User: The target is an acyl dehydratase from Pseudonocardia.

Target sequence: MHRQGPLTERTGEHFEDIPFDALTPGRTFRAELHLTEDLVREYGRLCGTADEPRTTVSPAVYCTFLPTFRALNGRLEQGTVHVEQRLEVRRAVPVGTVLEAETTVRSRQGTRRQVVLETVFTDDAGIVCTSTSTYLWGFARP

Starting minibinder: MPPTRIEFRLNLDEVDPAEVLEAQRTGSITFLYRGSIDDEPVEFTVRYVLSRMLPVPAVRPRRLDR

Backbone model:
């Protein structure tokens, strides 16, 4: 049994699923992503590389749903599947960096409940990474 | 310097919806993705940690060489 970490929903907090219908194409929202040592370590633990110290942040972190979770105070609908990902990584940043994350709903298609989210991660020097994530919202329904 | 481009996609034919739903109880599920890093083919495993209600890509890409 693992203890709670920065990627874990906290005890006593309840978050609603983000409804598919709330993800209107063109909708934009913002959050901060704090690339703390704890977050980077948690990604390393989940990836099986937790014992290796790192001074810069792995690009894998940019695939996270955290910016949307924090901006909308909601989680992925149960059964949602992450089907496609694109990253354009412009430069490495050190552990400890705080990024602005601006997410736009690029498309929503009702036939398969497909949602495409694009997040642009920036620091004081400009764009660090552009991340495009494709989900099938509630694909595996009870 | 040009950006590093990473792309990956899940083959839905390899996804069992019943297994995805069962993972809600067990806390995680592992998917196999295929894609590329700067047009070089790679394969990697993504672990969803569903008990945290956040999809977290969890596995370093491995090159697909022949």
């Amino acid at each position: 049994m693992h203890r709670q970490g920065p990627l874990t929903e906290r005890t006593g907090e309840h978050f609603e699923d983000i409804p598919f219908d709330a993800l209107t194409p063109g909708r934009t929202f913002r959050a901060e992503l704090h690339l703390t040592e704890d977050l980077v370590r948690e990604y390393g633990r989940l990836c099986g590389t937790a014992d290796e110290p790192r001074t810069t942040v792995s690009p894998a972190v940019y695939c996270t749903f955290l910016p949307t979770f924090r901006a909308l105070n909601g989680r992925l609908e149960q059964g949602t599947v992450h089907v496609e990902q694109r990253l354009e990584v412009r430069r490495a940043v050190p552990v400890g960096t705080v990024l602005e994350a601006e997410t736009t709903v690029r498309s929503r298609q009702g036939t398969r409940r497909q949602v495409v989210l694009e997040t642009v991660f920036t620091d004081d020097a400009g764009i660090v990474c552009t991340s495009t994530s494709t989900y099938l919202w509630g694909f595996a329904r009870p | 310097m040009p950006p590093t481009r990473i792309e990956f996609r899940l083959n839905l034919d390899e996804v069992d919806p019943a297994e995805v739903l069962e993972a809600q109880r067990t806390g995680s599920i592992t998917f196999l993705y295929r894609g590329s890093i700067d047009d070089e083919p790679v394969e990697f495993t993504v672990r969803y940690v569903l008990s945290r209600m956040l999809p977290v890509p969890a596995v370093r890409p491995r090159r697909l060489d022949r």

Advisor: All structures and binding effects here are computed predictions, and none has been measured.

User: R5->M/M53->Q/P57->G in the binder: keep or toss?

Advisor: Toss; predicted binding is far worse, with no reliable placement on the target. The original residues only graze it: R5 at the target's L87 and E88, M53 at E9, R75 and L76, and P57 at Y43 and C63. Such light contacts don't explain the loss, though glycine might loosen the binder's fourth strand.

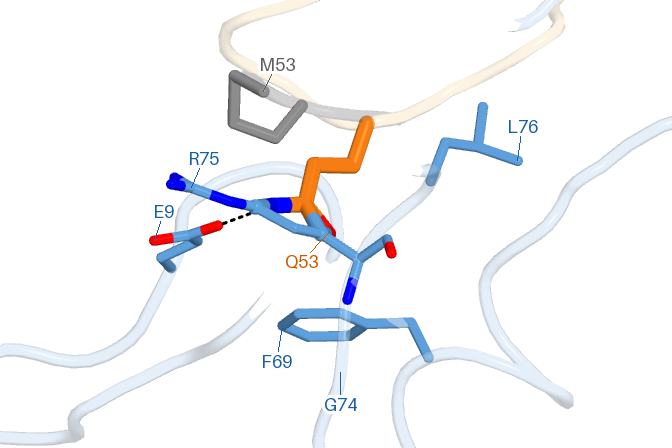
M53->Q near the target's E9, R75 and L76, with the old side chain gray, the new one orange and target residues blue. Dashes in these pictures mark polar contacts in a single prediction; the text goes by what most predictions agree on, which may be fewer bonds.

User: Would R5->Q bind better or worse than the starting design?

Advisor: Better, the predictions say. In the first strand, R5 only brushes the target's E88, whereas Q5 hydrogen-bonds to it and rests against it. The shorter amide seems to fit that neighbor better. Binder V59 also gains contact with the target's A60. This mutant becomes the current lead.

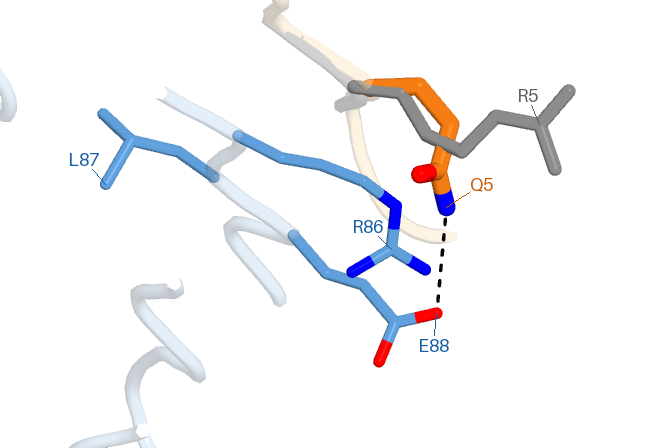
R5->Q beside the target's R86, L87 and E88.

User: Is P57->L worth pursuing?

Advisor: Not for binding, which is predicted to be about the same. Leucine keeps the backbone hydrogen bond to the target's Y43 but loses proline's packing against C63 and T64, so that packing seems dispensable. The current lead stays.

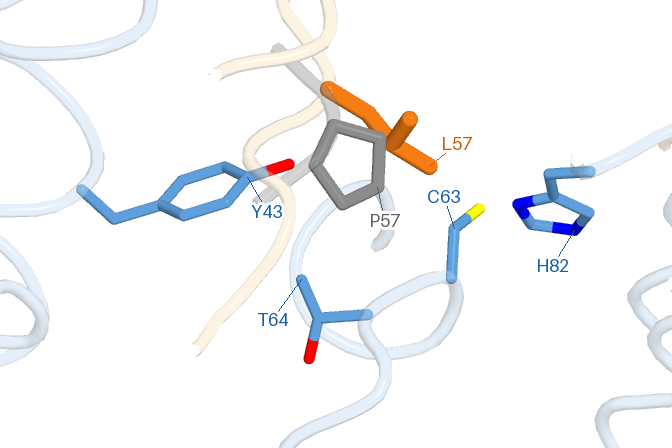
P57->L near the target's Y43, C63 and T64.

User: Does F8->H favor binding or disfavor it?

Advisor: It strongly disfavors predicted binding, leaving no dependable bound structure. F8, in the first strand, pairs its backbone with the target's Q85 and lays its ring against Q85 and C63. A smaller, polar ring probably fills that space poorly.

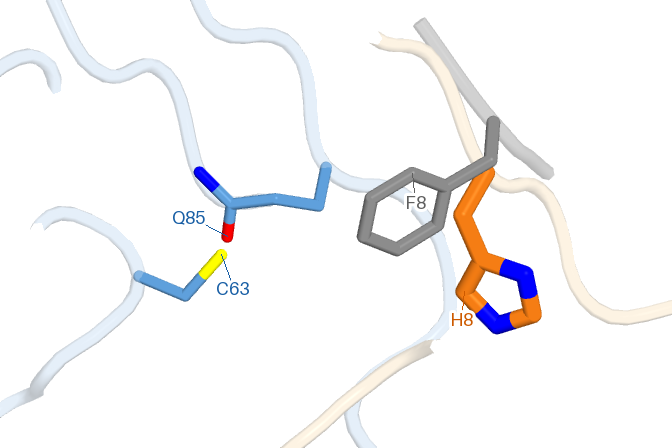
F8->H by the target's C63 and Q85.

User: Y48->H/S51->R/V56->L: keep or toss?

Advisor: Toss; modelled binding is far worse and the binder's position uncertain. In the current lead, Y48 hydrogen-bonds to the target's H82, S51 skims T8 and E9, and V56 nestles against L7, Y43 and L46. Leucine might crowd that hydrophobic patch, but any of the mutations could be responsible.

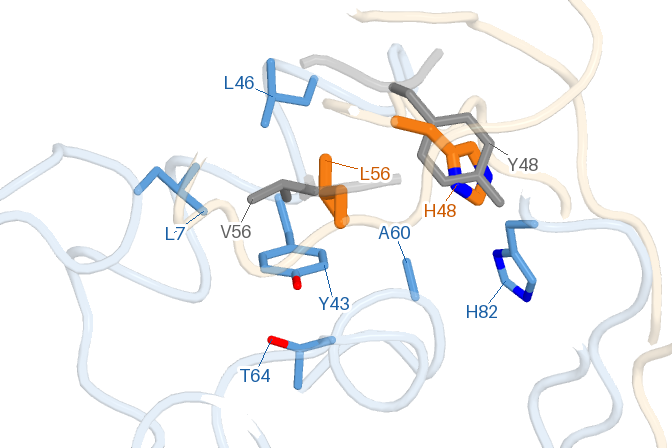
V56->L and Y48->H near the target's L7, Y43, L46 and H82.

User: Is P17->L/R52->L/V56->K better or worse than the current lead?

Advisor: Much worse in prediction, with no convincing complex. P17, in the helix, lies against the target's F139 and A140, and loop residue R52 makes backbone hydrogen bonds to E9 and R75. Putting a charge in V56's hydrophobic patch is a plausible cause, though it isn't tested alone.

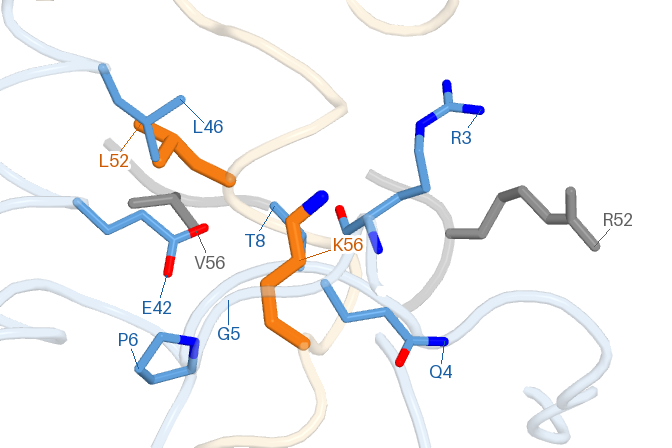
R52->L and V56->K laid onto the earlier design's pose, near the target's P6, T8, E42 and L46.

User: Is R9->V/L10->I/Y48->F worth pursuing?

Advisor: No, it is expected to bind far worse, and its placement is unreliable. Valine cannot make R9's salt bridge with the target's E84, and phenylalanine lacks Y48's hydroxyl for bonding to H82. Isoleucine also reshapes position 10, which pairs with the target's V83. Their separate effects are unknown.

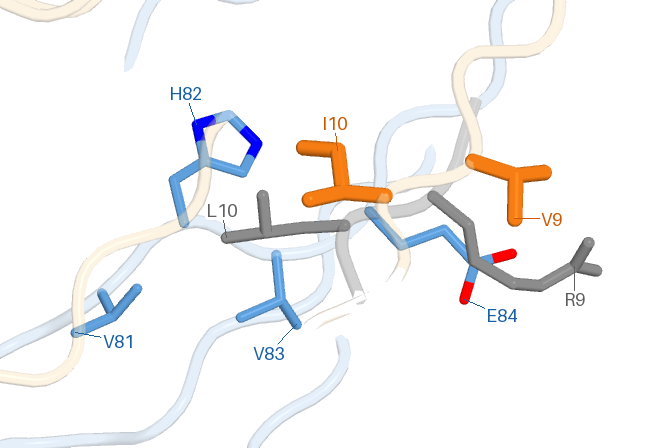
L10->I and R9->V along the target's V81 to E84.

User: Does Q5->Y/E7->R/L12->F favor binding?

Advisor: It heavily disfavors predicted binding. Y5 keeps the hydrogen bond to the target's E88, but R7 puts a positive charge beside the target's R86, where glutamate sat. F12 keeps contact with the target's L136 while trading V83 and F139 for R112. Binder R9's salt bridge and Y48's hydrogen bond also disappear. Repulsion and extra bulk may both contribute.

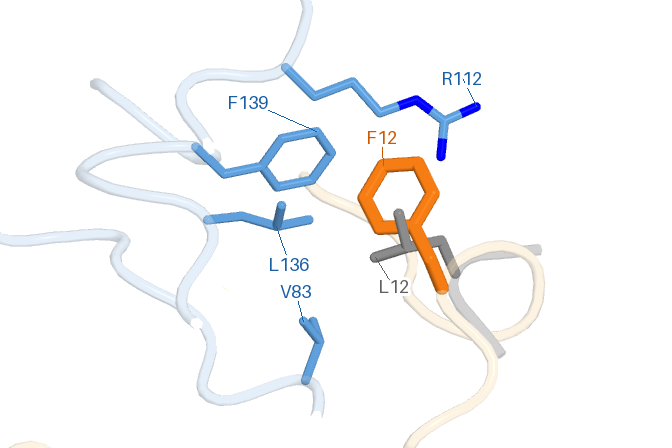
L12->F among the target's V83, R112, L136 and F139.

User: I6->N: keep or toss?

Advisor: Toss; computed binding falls sharply, and no trustworthy pose emerges. I6 pairs its backbone with the target's L87 and packs against that leucine. Asparagine is polar and less suited to strands, so it probably undermines both roles.

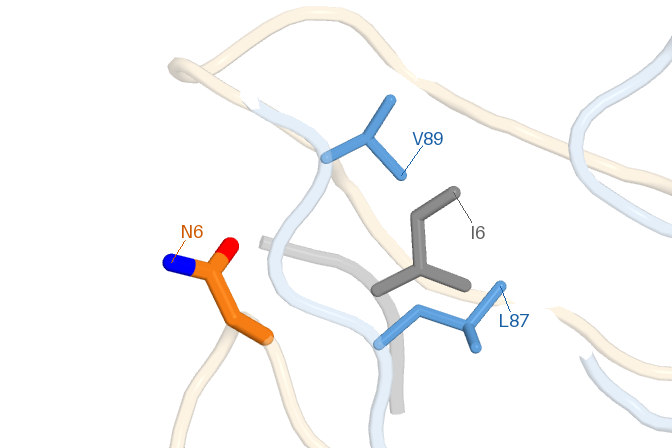
I6->N laid onto the earlier design's pose, beside the target's L87 and V89.

User: Would Q5->T/Y33->R/R52->K bind better or worse?

Advisor: Far worse, as modelled. T5 loses the hydrogen bond to the target's E88. R33, in the second strand, still bonds to the target's H82 backbone but lacks tyrosine's packing there. K52 loses the bonds to the target's E9 and R75. New contacts elsewhere evidently don't compensate.

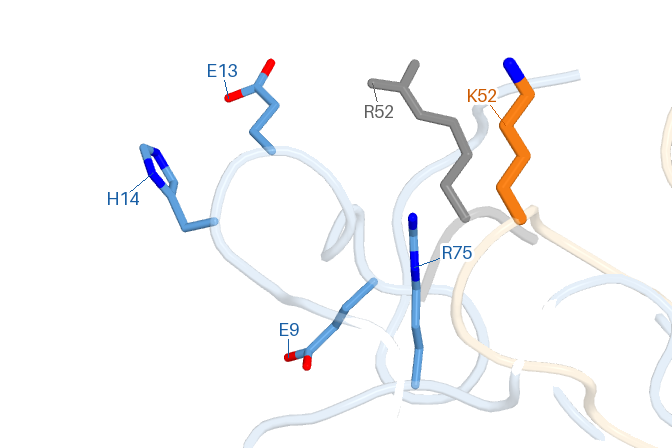
R52->K near the target's E9, E13 and R75.

User: Is A58->G worth pursuing?

Advisor: No, predicted binding is much worse, without a credible bound arrangement. A58's methyl group, on the fourth strand, tucks against the target's helix at L46 and C47. Glycine removes it and frees the backbone, and either change could matter.

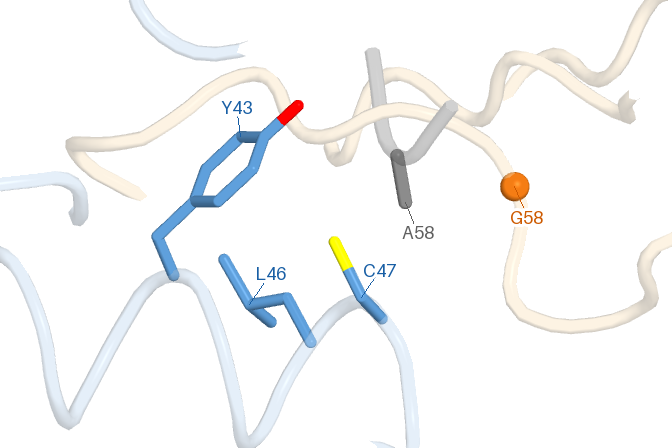
A58->G laid onto the earlier design's pose, by the target's Y43, L46 and C47.

User: Does P3->E/L21->S/A58->P favor binding or disfavor it?

Advisor: The predictions strongly disfavor it and cannot place it reliably. P3 rests on the target's E88 and R90, and L21 on A140 and P142. Glutamate could repel E88, serine offers less hydrophobic surface, and proline could distort the fourth strand.

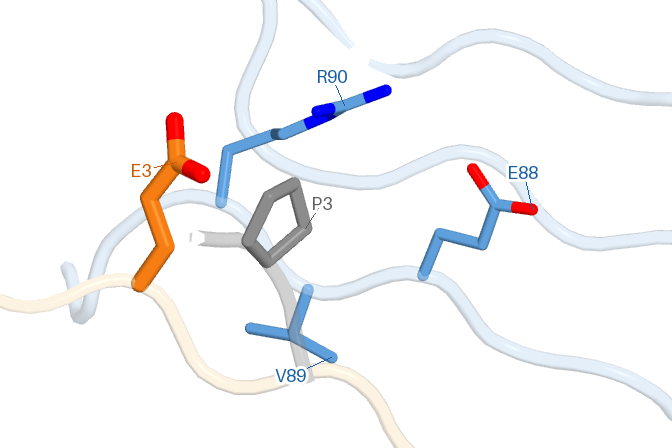
P3->E beside the target's E88, V89 and R90.

User: F8->Y/L10->T/L21->E: keep or toss?

Advisor: Toss; expected binding drops steeply and the pose is in doubt. Each mutation adds polarity to a packing residue: F8 against the target's C63 and Q85, L10 against V83, and L21 against A140 and P142. Burying polar groups may be costly, but no single mutation can be blamed.

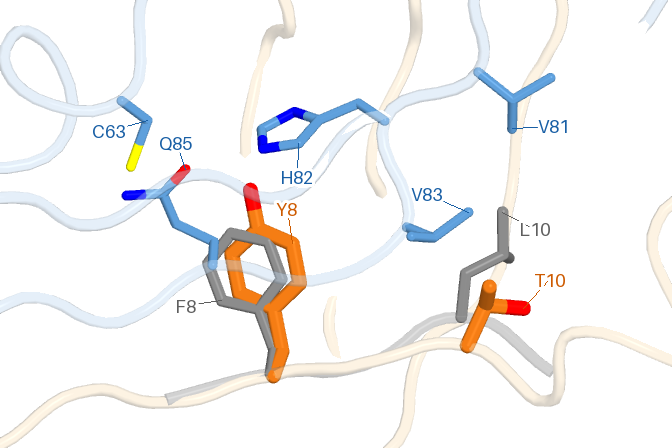
F8->Y and L10->T near the target's C63, V83 and Q85.

User: Is Q5->H/F8->Q/V59->I better or worse than the current lead?

Advisor: Far worse by prediction, with no well-defined complex. The mutations alter Q5's hydrogen bond to the target's E88, F8's packing and V59's contact with the target's A60. Glutamine at 8 is a likely suspect, since polar histidine alone is so damaging there.

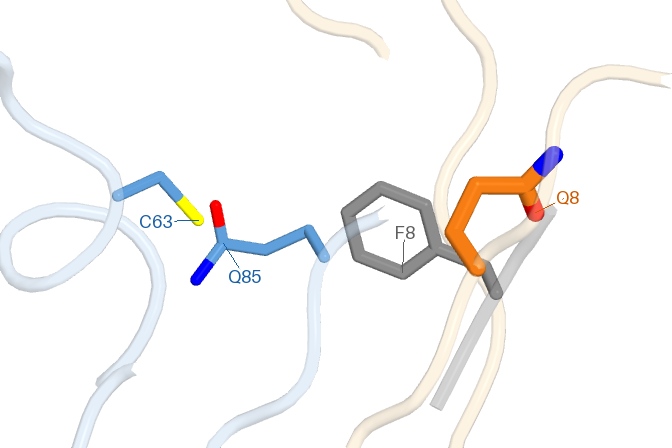
F8->Q by the target's C63 and Q85.

User: Is T4->I worth pursuing?

Advisor: Not for binding; the prediction hardly moves. Both residues meet the target's V89 through a backbone hydrogen bond, and both are beta-branched, which suits a strand. The current lead keeps T4.

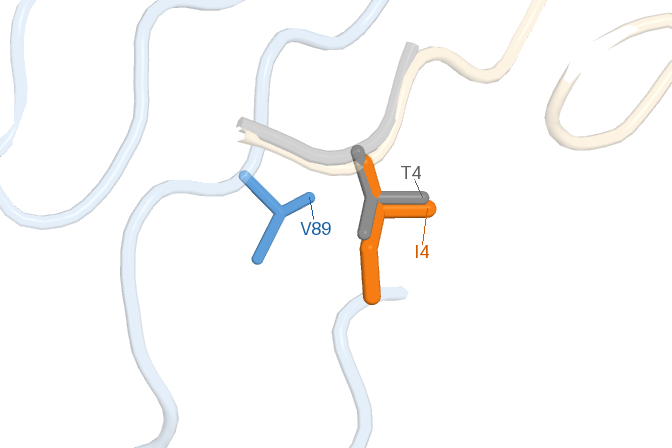
T4->I beside the target's V89.

User: Does V42->A/Y48->H/L54->N favor binding or disfavor it?

Advisor: It strongly favors predicted binding. In the binder's loop, L54 lies against the target's L66 and F69. N54 instead packs against F65 and R75 and hydrogen-bonds to the backbone of G74 and L76. H48 still touches the target's H82 without tyrosine's hydrogen bond, and position 42 has no lasting contact either way. Asparagine's new bonds are the likeliest explanation, though it isn't isolated. All three mutations carry forward into the current lead.

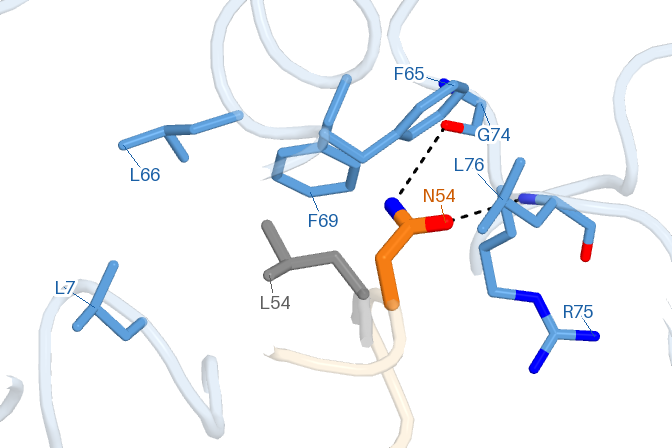
L54->N among the target's F65, L66, F69, G74, R75 and L76.

User: R52->S: keep or toss?

Advisor: Either; modelled binding is about the same. R52 hydrogen-bonds to the target's R75 and the backbone of R10, while S52 bonds to the backbone of E9 and R10. A small polar residue apparently suffices. The current lead retains R52.

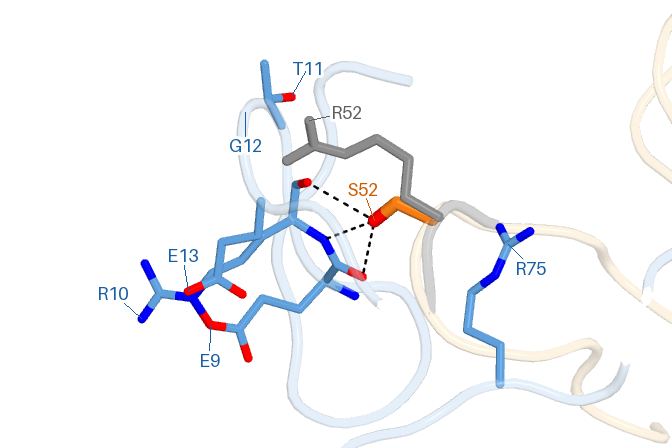
R52->S near the target's E9, R10 and R75.

User: Would F8->H/R9->Y/N54->L bind better or worse?

Advisor: Much worse in prediction, with no secure placement. Tyrosine cannot form R9's salt bridge to the target's E84, and leucine lacks N54's amide for bonding to G74 and L76. F8->H is already damaging alone, so this says little about the other mutations.

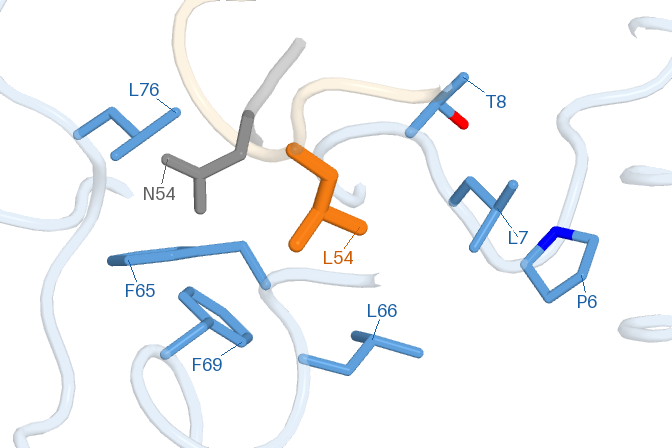
N54->L near the target's F65, L66, F69 and L76.

User: Is F8->M/L50->Y/S51->A worth pursuing?

Advisor: No, it is predicted to bind worse. M8 preserves the backbone pairing and packing with the target's Q85, and position 50 makes no consistent contact before or after. A51 still touches the target's T8 but loses serine's hydrogen bond to its backbone. That may contribute, along with packing lost by binder R9, Y33 and V59.

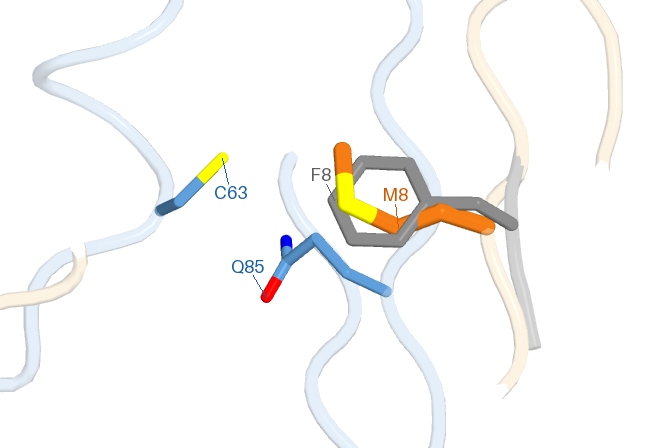
F8->M by the target's C63 and Q85.

User: Which design is best overall?

Advisor: The one carrying R5->Q/V42->A/Y48->H/L54->N, which is predicted to bind far better than the starting design.

Final sequence: MPPTQIEFRLNLDEVDPAEVLEAQRTGSITFLYRGSIDDEPAEFTVRHVLSRMNPVPAVRPRRLDR

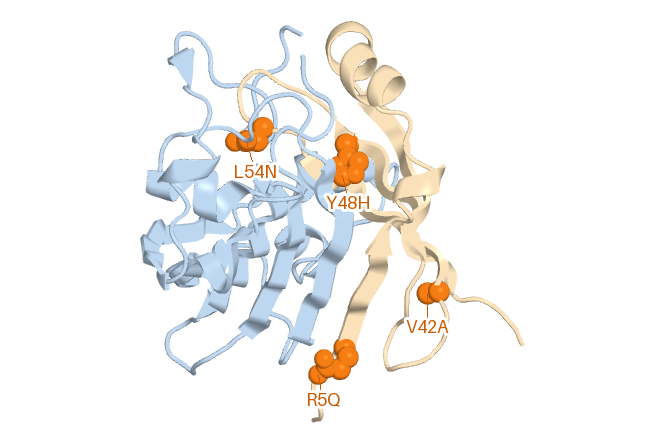
The final complex, with the target pale blue, the binder pale orange and side chains that differ from the start as orange spheres.

User: What does this target want from a binder?

Advisor: The predictions favor a strand that pairs with the target's V83 to V89 through binder positions 4, 6, 8 and 10. They favor hydrophobic I6, F8 and L10, while position 4 accepts threonine or isoleucine. Between these, Q5 hydrogen-bonds to the target's E88, R9 complements E84, and E7 lies against R86.

Binder L12, P17, V20 and L21 supply nonpolar contacts around the target's V81, V83 and C-terminal tail. V56 and A58 suggest that compact hydrophobic side chains suit the patch around the target's L46. In the binder's loop, the predictions favor polar S51 and N54, which bond to the target's backbone, though neither is tested alone. Position 52 tolerates serine, and 57 leucine.

The clearest things to avoid are histidine at 8, asparagine at 6 and glycine at 58. Combined mutations also warn, less firmly, against a positive charge at 7, a charge at 56 and losing R9's salt bridge.